A tryptophan in a loop, with phenylalanines from neighboring helices close by, marks the binding site on this DUF177 domain-containing protein from Flavobacteriales. A second tryptophan lies in a helix near the end of the chain.

Target sequence: MKTLKEYTIPFSSLKNGKNLFSFELNRSFFETFNWEEFIDCSFKVDLSLIKSETMLDMNFTILGEVISLCDRCMDNLKLKLNNEYRQLIKFVENEQDVFKDELEFLSINSYEINIAPYLFEYCLLSMPKKKIHQKIQDCNQENIQILEQYLLTKEKVNEKTKENDEIDSRWDKLKELKNKK

Starting minibinder, 74 residues with three helices: MSVRELVAIMRQLVSRFERSRRPDMSPRVLSELIDALEREVARLDDPEEREIERAKVRVLRKRLRAYARALRAA

Modelled complex:
């Protein structure tokens, strides 16, 4: 599908200095990445792209309103998100031979940049580490009781749970990648 | 198993690590798995698939780093 093309900036035609862009992202944007994070979402992202002869200096301002699941009670949780992120892109003649992996790089012959990956990354990173209702009384108390009963049952059967076996088996496939040349 | 499926498994593993107060696996081991996965993503032939999966792996690495930092501060 042609879903990422609208997030490609043809920077070669931009004036040196500050250039401004805005993006509105909803749930369908994240579905393009096959990544289910939000029950629903609305993001406004402002990009300030400072172009010079040697680099792009990109500053993203993320404003979001999302519905997610509370990590404590698994009921709906509304969050308002406001974060800023910076990404430097340096132009190089040979992306791998010249620099260590501290900065992102583009070939000096590049004329455009796809920023959808940065939009995806920064919206997801703007989520708080703990996604819980601020006060425990705002949580669904029935759900907490049900989850506690499930966890007690799982602890009794933990030595023999099928769910853990499936995860461990898939984990072995990742370990095989470590040894692959 | 596809690279996309391996990335999904890595996401599950990082999420499990983030929820644990006493994780069984060190952040260093998880980071080595992410490094290996990133190499496999780089080998994908389809540019669009490669960009999508690379973005996912970058999110996972940064989430892991943020959680590891929080563990040291606690």
């Amino acid at each position: 599908m042609k879903t990422l093309k609208e997030y490609t900036i043809p920077f070669s035609s931009l004036k040196n200095g500050k250039n401004l862009f805005s993006f509105e992202l909803n749930r369908s944007f994240f579905e393009t990445f096959n990544w289910e994070e939000f029950i629903d979402c609305s993001f406004k992202v402002d990009l300030s792209l400072i172009k010079s002869e040697t680099m792009l200096d990109m500053n993203f301002t993320i404003l979001g309103e999302v519905i997610s699941l509370c990590d404590r009670c698994m009921d709906n949780l509304k969050l308002k998100l406001n974060n800023e992120y910076r990404q430097l892109i340096k132009f190089v003649e040979n992306e791998q031979d010249v620099f260590k992996d501290e900065l992102e790089f583009l070939s000096i012959n590049s004329y455009e940049i796809n920023i959808a990956p940065y939009l995806f990354e920064y919206c997801l990173l703007s989520m708080p580490k703990k996604k819980i209702h601020q006060k425990i009384q705002d949580c669904n108390q029935e759900n907490i009781q049900i989850l506690e009963q499930y966890l007690l049952t799982k602890e009794k059967v933990n030595e023999k749970t099928k769910e853990n076996d499936e995860i461990d088996s898939r984990w072995d496939k990742l370990k095989e990648l470590k040894n692959k040349k | 198993m596809s690279v996309r499926e391996l990335v999904a498994i890595m996401r599950q593993l990082v999420s499990r690590f983030e929820r644990s107060r006493r994780p069984d696996m060190s952040p260093r081991v998880l980071s080595e798995l992410i490094d290996a996965l990133e190499r496999e993503v780089a080998r994908l032939d389809d540019p669009e698939e490669r960009e999508i999966e690379r973005a996912k792996v970058r999110v996972l690495r940064k989430r892991l780093r943020a959680y590891a930092r929080a563990l040291r501060a606690a």

All structures here are models, and the binding effects estimated from them have not been tested by experiment. Each step changes the template, the best binder so far. In any contact described, the binder's residue comes first and the target's second.

What does Ala55Thr do in the third helix?

Result: The predicted effect is negative. Like alanine, threonine sits against the target's Phe33, Pro117 and Phe120, but the neighboring Arg54 loses its salt bridge to Glu104. A branched, polar side chain may fit this hydrophobic patch poorly.

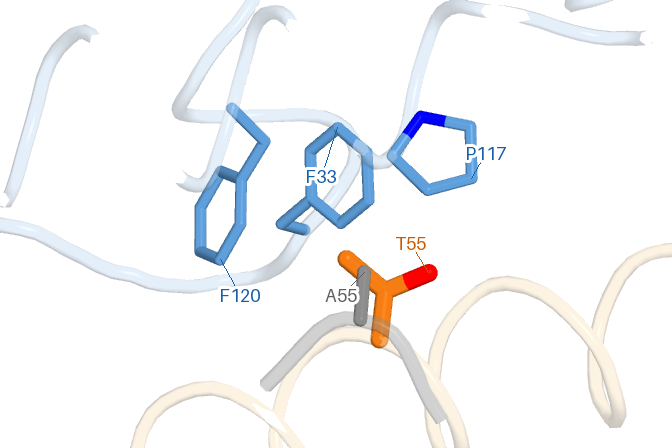
Ala55Thr is shown with target Phe33, Pro117 and Phe120, with the old side chain gray, the new one orange and target residues blue. Throughout, dashed lines are the polar contacts of just the one model drawn; the text goes by what most predictions agree on, which may be fewer bonds.

How does Arg11Asp/Arg43Phe/Arg54Ile, one change per helix, fare?

Result: The binder is predicted to bind much worse. Arg11 lay against Trp35, hydrogen-bonded to the Glu36 backbone and paired with Glu37; aspartate only grazes Trp35. Ile54 gives up the Glu104 bridge, Phe43 finds no lasting partner, and the third helix loses its packing on Trp35. Removing positive charges beside acidic residues is a likely cause, though no change is isolated.

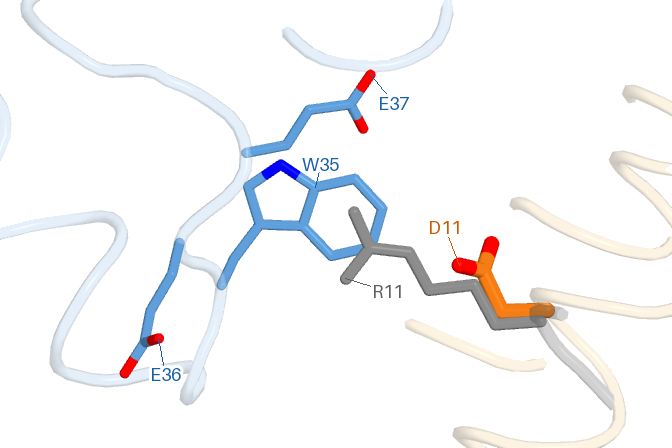
Arg11Asp is shown with target Trp35, Glu36 and Glu37.

What about Ala42Arg, in the second helix?

Result: The modelled interface improves, and this becomes the template. Alanine made no lasting contact, whereas arginine reaches Asp97. The contact is packing rather than a salt bridge, though the opposite charges may help.

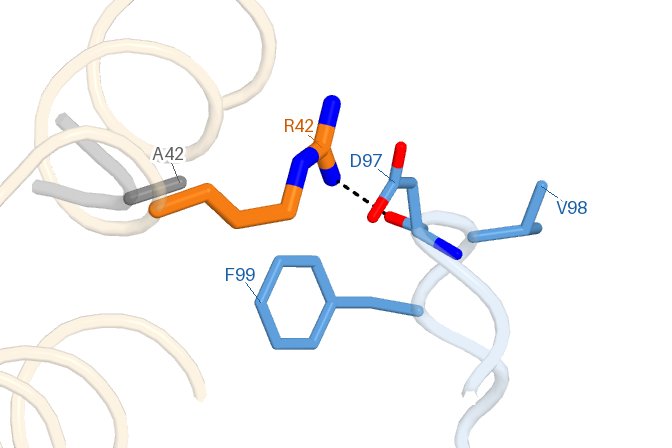
Ala42Arg is shown with target Asp97, Val98 and Phe99.

What follows from Arg58Glu, in the third helix?

Result: This is predicted to destabilize the complex greatly. Arginine hydrogen-bonded to Gln87 and bridged to Glu104 and Glu121. Glutamate forfeits these bonds and puts a negative charge beside Glu121, so repulsion probably compounds the loss.

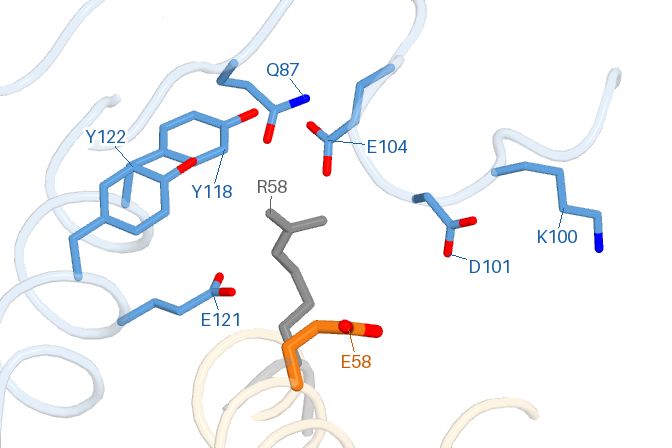
Arg58Glu is shown with target residues including Gln87, Glu104 and Glu121.

And Glu51Thr, earlier in that helix?

Result: The modelled interaction gets stronger, so threonine is carried forward. Glutamate only brushed Asn114 and Pro117; threonine rests against Pro117, and Ala55 gains contact with Phe33. A compact, uncharged residue seems to suit this edge, even though Lys62 and Arg65 let go of Asp101.

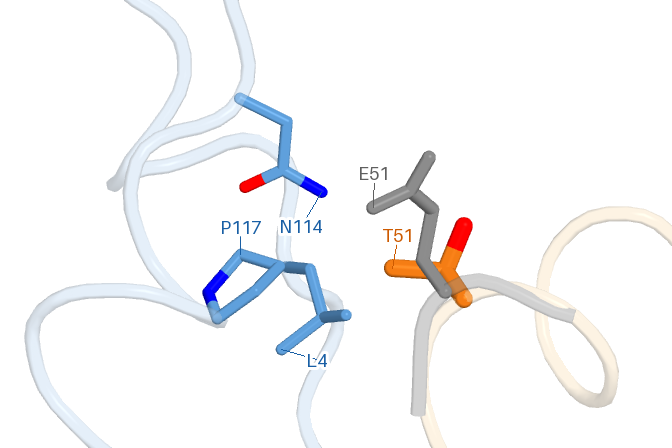
Glu51Thr is shown with target Leu4, Asn114 and Pro117.

Next door, what does Ile52Met do?

Result: Predicted binding is about the same, and the template stays. Methionine extends isoleucine's contact with Phe33 to Leu4 and Thr32, but Arg4 loses Asn34 and Ala55 loses Phe33. Gains and losses may cancel.

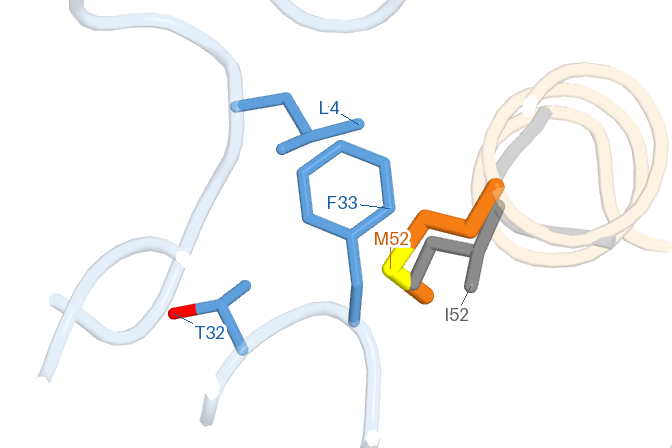
Ile52Met is shown with target Leu4, Thr32 and Phe33.

How about Leu71Ala, near the binder's C-terminus?

Result: The predicted effect is neutral, and leucine is retained. Neither side chain holds a steady contact with the target.

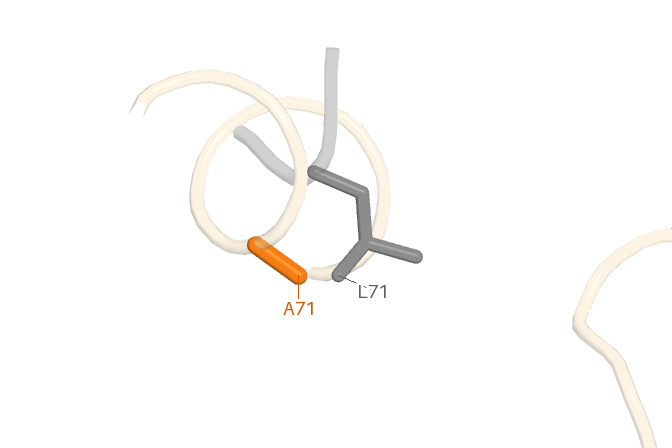
Leu71Ala is shown, with no target residue near enough to draw.

What comes of Leu6Glu/Met10Ala/Arg54Tyr, in the first and third helices?

Result: The modelled interface deteriorates. Leu6 covered Lys173, Leu174 and Leu177, whereas glutamate keeps only Leu174, which Ala10 hardly reaches. Tyr54 cannot form the Glu104 bridge. Either the thinner hydrophobic packing or the missing charge could be responsible.

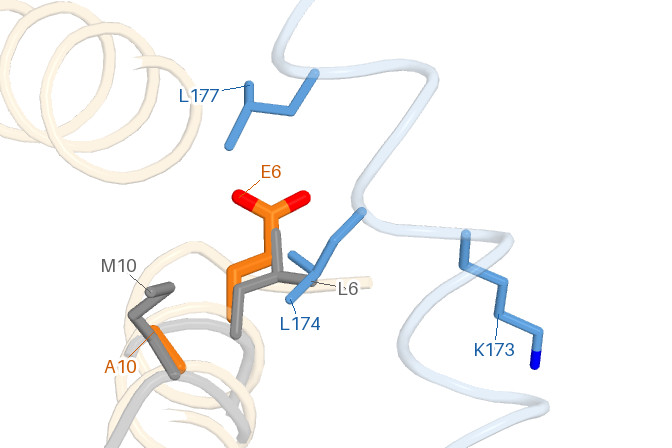
Leu6Glu/Met10Ala is shown with target Lys173, Leu174 and Leu177.

How does the binder respond to Met1Lys/Arg54Leu/Lys56Glu, at its N-terminus and third helix?

Result: It is predicted to bind worse. Lys1 keeps methionine's contact with Lys173, but Leu54 abandons Glu104. Glu56 still lies against Trp35 and Phe120, without lysine's hydrogen bond to the Phe33 backbone. It also brings negative charge to an acidic region, another possible cost.

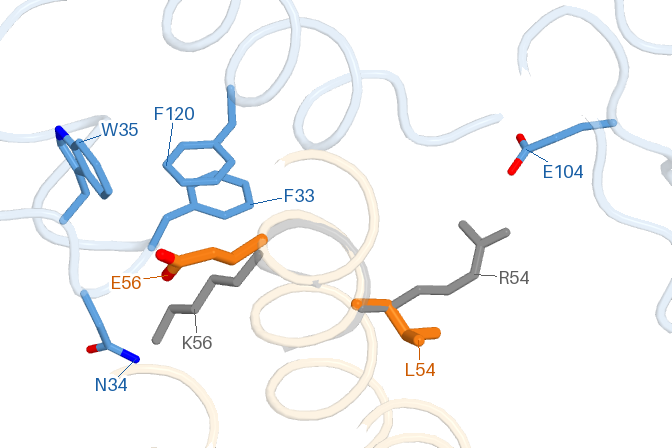
Lys56Glu/Arg54Leu is shown with target residues including Phe33, Trp35, Glu104 and Phe120.

What happens with Glu40Phe/Arg54Lys/Ala55Met, in the second and third helices?

Result: The modelled interaction gets far weaker. Phe40 trades a salt bridge with Lys180 for packing. Lys54 misses Glu104 despite its positive charge, and Met55 loses alanine's contact with Phe33. Methionine may be too bulky here, but the three effects cannot be separated.

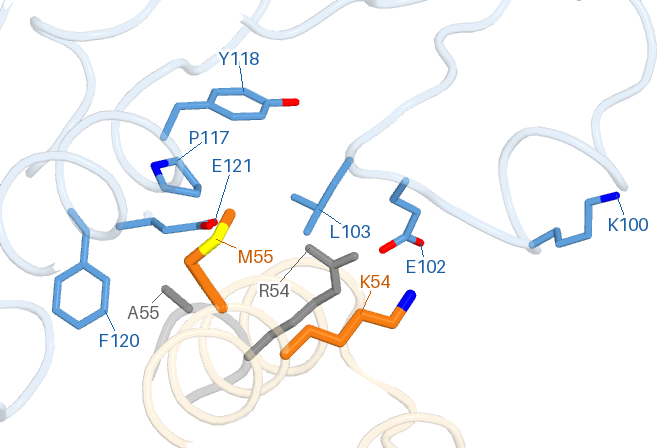
Ala55Met/Arg54Lys is shown with target residues including Glu102, Pro117 and Phe120.

In the same two helices, what does Leu33Arg/Ala55Pro/Tyr67Ala do?

Result: The combination is predicted to stabilize the complex and becomes the template. Arg33 keeps leucine's contact with Trp171 and exchanges Leu174 and Lys178 for a salt bridge to Asp168. Pro55 meets the same Phe33, Pro117 and Phe120 as alanine; its compact nonpolar ring may suit them. Position 67 scarcely touches the target either way. No single change can take the credit.

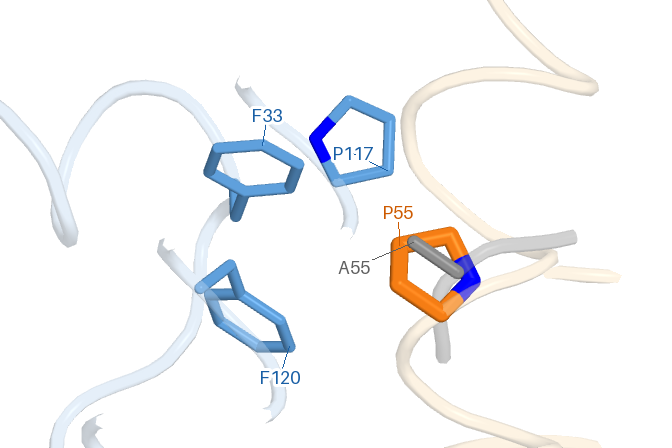
Ala55Pro is shown with target Phe33, Pro117 and Phe120.

What is the effect of Glu40Ala, in the second helix?

Result: The modelled interaction holds level, and the template stands. By now Glu40 only skims Lys178, so alanine, which has no steady partner, gives up little.

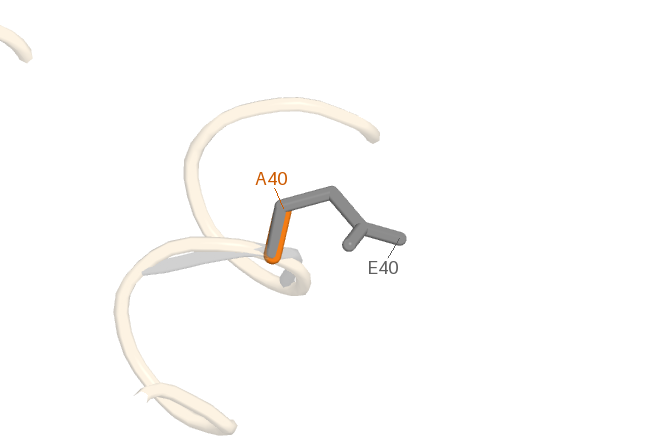
Glu40Ala is shown with the old binder overlaid on the new pose and no target residue in range.

What about Arg16Gln/Met25His/Arg33Glu, spanning the first two helices and their connecting loop?

Result: Predicted binding hardly moves, so none is kept. Position 16 swaps a hydrogen bond to Asn164 for packing on Ile167, and His25 reaches Trp171. Glu33 stays on Trp171 while its salt bridge switches from Asp168 to Lys178. With both charges nearby, this stretch of the target seems to accommodate either sign.

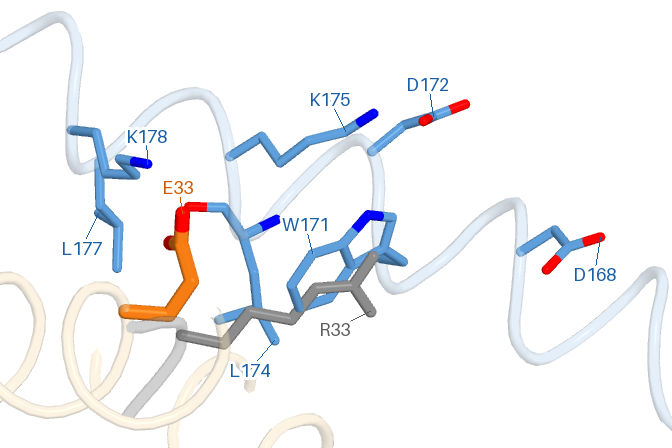
Arg33Glu is shown with target residues including Asp168, Trp171 and Lys178.

How does Glu38Met fare in the second helix?

Result: The modelled interface is of similar quality, and glutamate stays. It barely reached Phe99, and methionine makes no lasting contact.

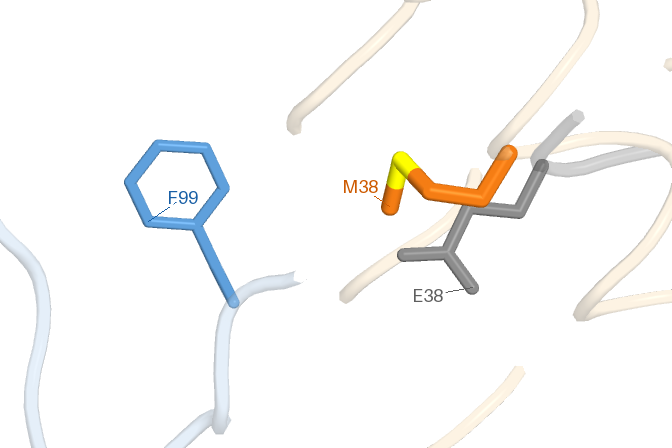
Glu38Met is shown with target Phe99.

And Glu38Leu?

Result: The predicted effect is again neutral, leaving the template in place. Leucine also fails to engage Phe99, suggesting that hydrophobicity alone gains nothing here.

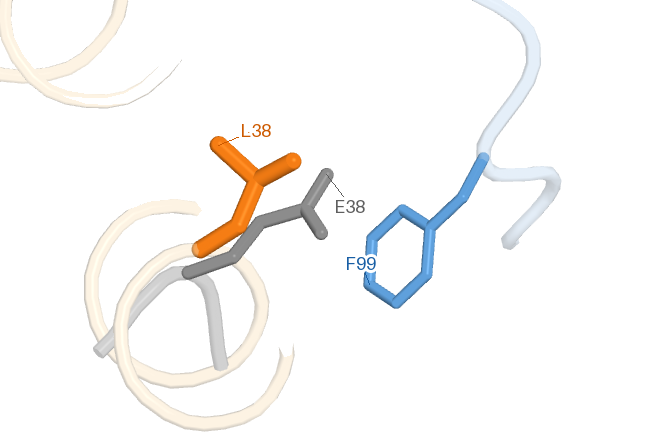
Glu38Leu is shown with target Phe99.

Further along that helix, what does Arg43Asp do?

Result: The binder is predicted to bind about as well, and the change is not kept. Aspartate removes arginine's like-charge encounter with Lys181 but finds no partner. The pose shifts: Arg42 bridges to Asp97 while the first helix loses contacts with Ile167, Arg170 and Leu174, perhaps offsetting any gain.

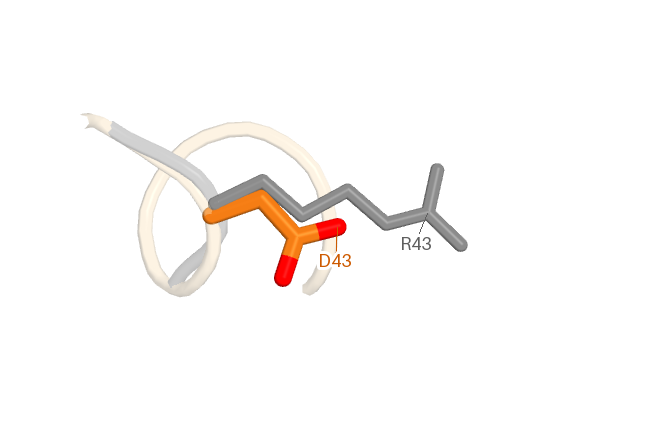
Arg43Asp is shown with the old binder overlaid on the new pose and no target residue in range.

What follows from Lys56Met, in the third helix?

Result: The modelled interaction is comparable, and lysine remains. Methionine loses Phe33, including the backbone hydrogen bond, but keeps Trp35 and Phe120 and adds Leu124. Nonpolar packing appears able to compensate for that bond.

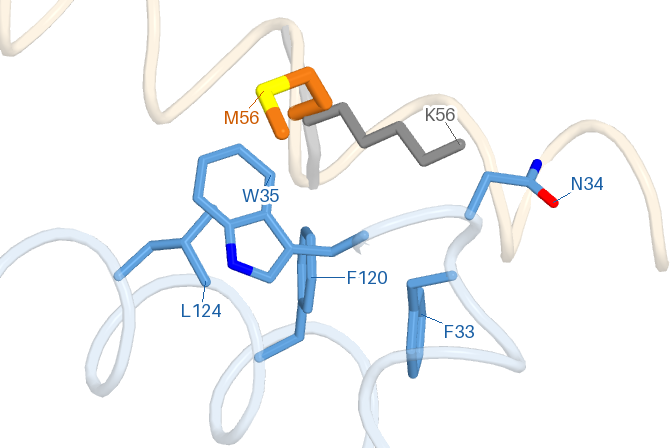
Lys56Met is shown with target residues including Phe33, Trp35, Phe120 and Leu124.

What comes of Met1Val/Arg54Met/Val59Ser, at the N-terminus and third helix?

Result: The predicted effect is negative. Position 1 moves from Arg170 to Leu174, and Met54 loses the Glu104 bridge. Val59 lay against Glu121 and Leu124, while the smaller, polar serine touches Leu125 instead. Both third-helix changes are plausible causes.

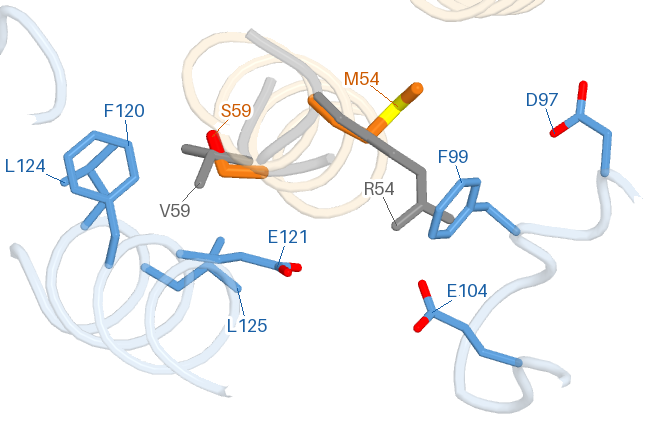
Val59Ser/Arg54Met is shown with target residues including Glu104, Glu121, Leu124 and Leu125.

The best design overall carries Leu33Arg/Ala42Arg/Glu51Thr/Ala55Pro/Tyr67Ala. Its interface is modelled with confidence, and it is predicted to bind far better than the starting binder.

Final sequence: MSVRELVAIMRQLVSRFERSRRPDMSPRVLSERIDALEREVRRLDDPEERTIERPKVRVLRKRLRAAARALRAA

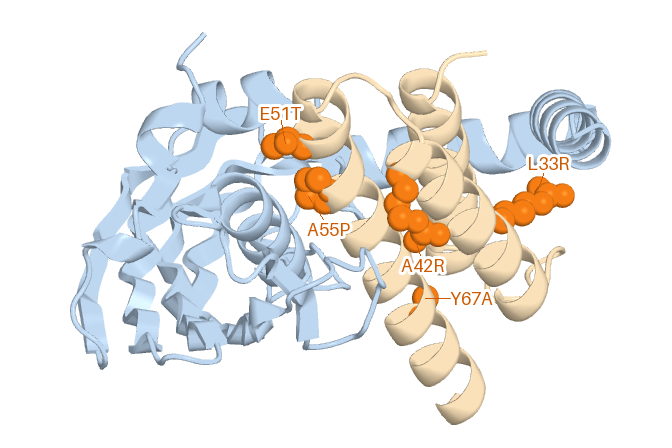
The final complex is shown with the target pale blue, the binder pale orange and side chains that differ from the start as orange spheres.

So what does this target want? The predictions favor a third helix that covers the target's Phe33, Trp35, Pro117, Phe120 and Leu124. That means a compact threonine at binder position 51, proline or alanine at 55, nonpolar side chains at 52, 59 and 60, and lysine or methionine at 56.

Around this patch, they favor positive charge facing the target's Glu37, Glu104 and Glu121. The binder's Arg58 has the clearest support, with Arg11 and Lys62 also forming salt bridges. Every variant replacing Arg54 is predicted to bind worse, though always alongside other changes. Arg42 helps when introduced, although its Asp97 contact does not persist in the final model.

On the target's Trp171 helix, the models favor hydrophobic residues at binder positions 6 and 10, and a long side chain at 33 that can pack and pair with a nearby charge. Positions 38, 40, 43 and 71 appear tolerant. The predictions argue against acid at 58 and threonine at 55, and, less certainly, against acid at 11 or 56, bulk at 55 and serine at 59.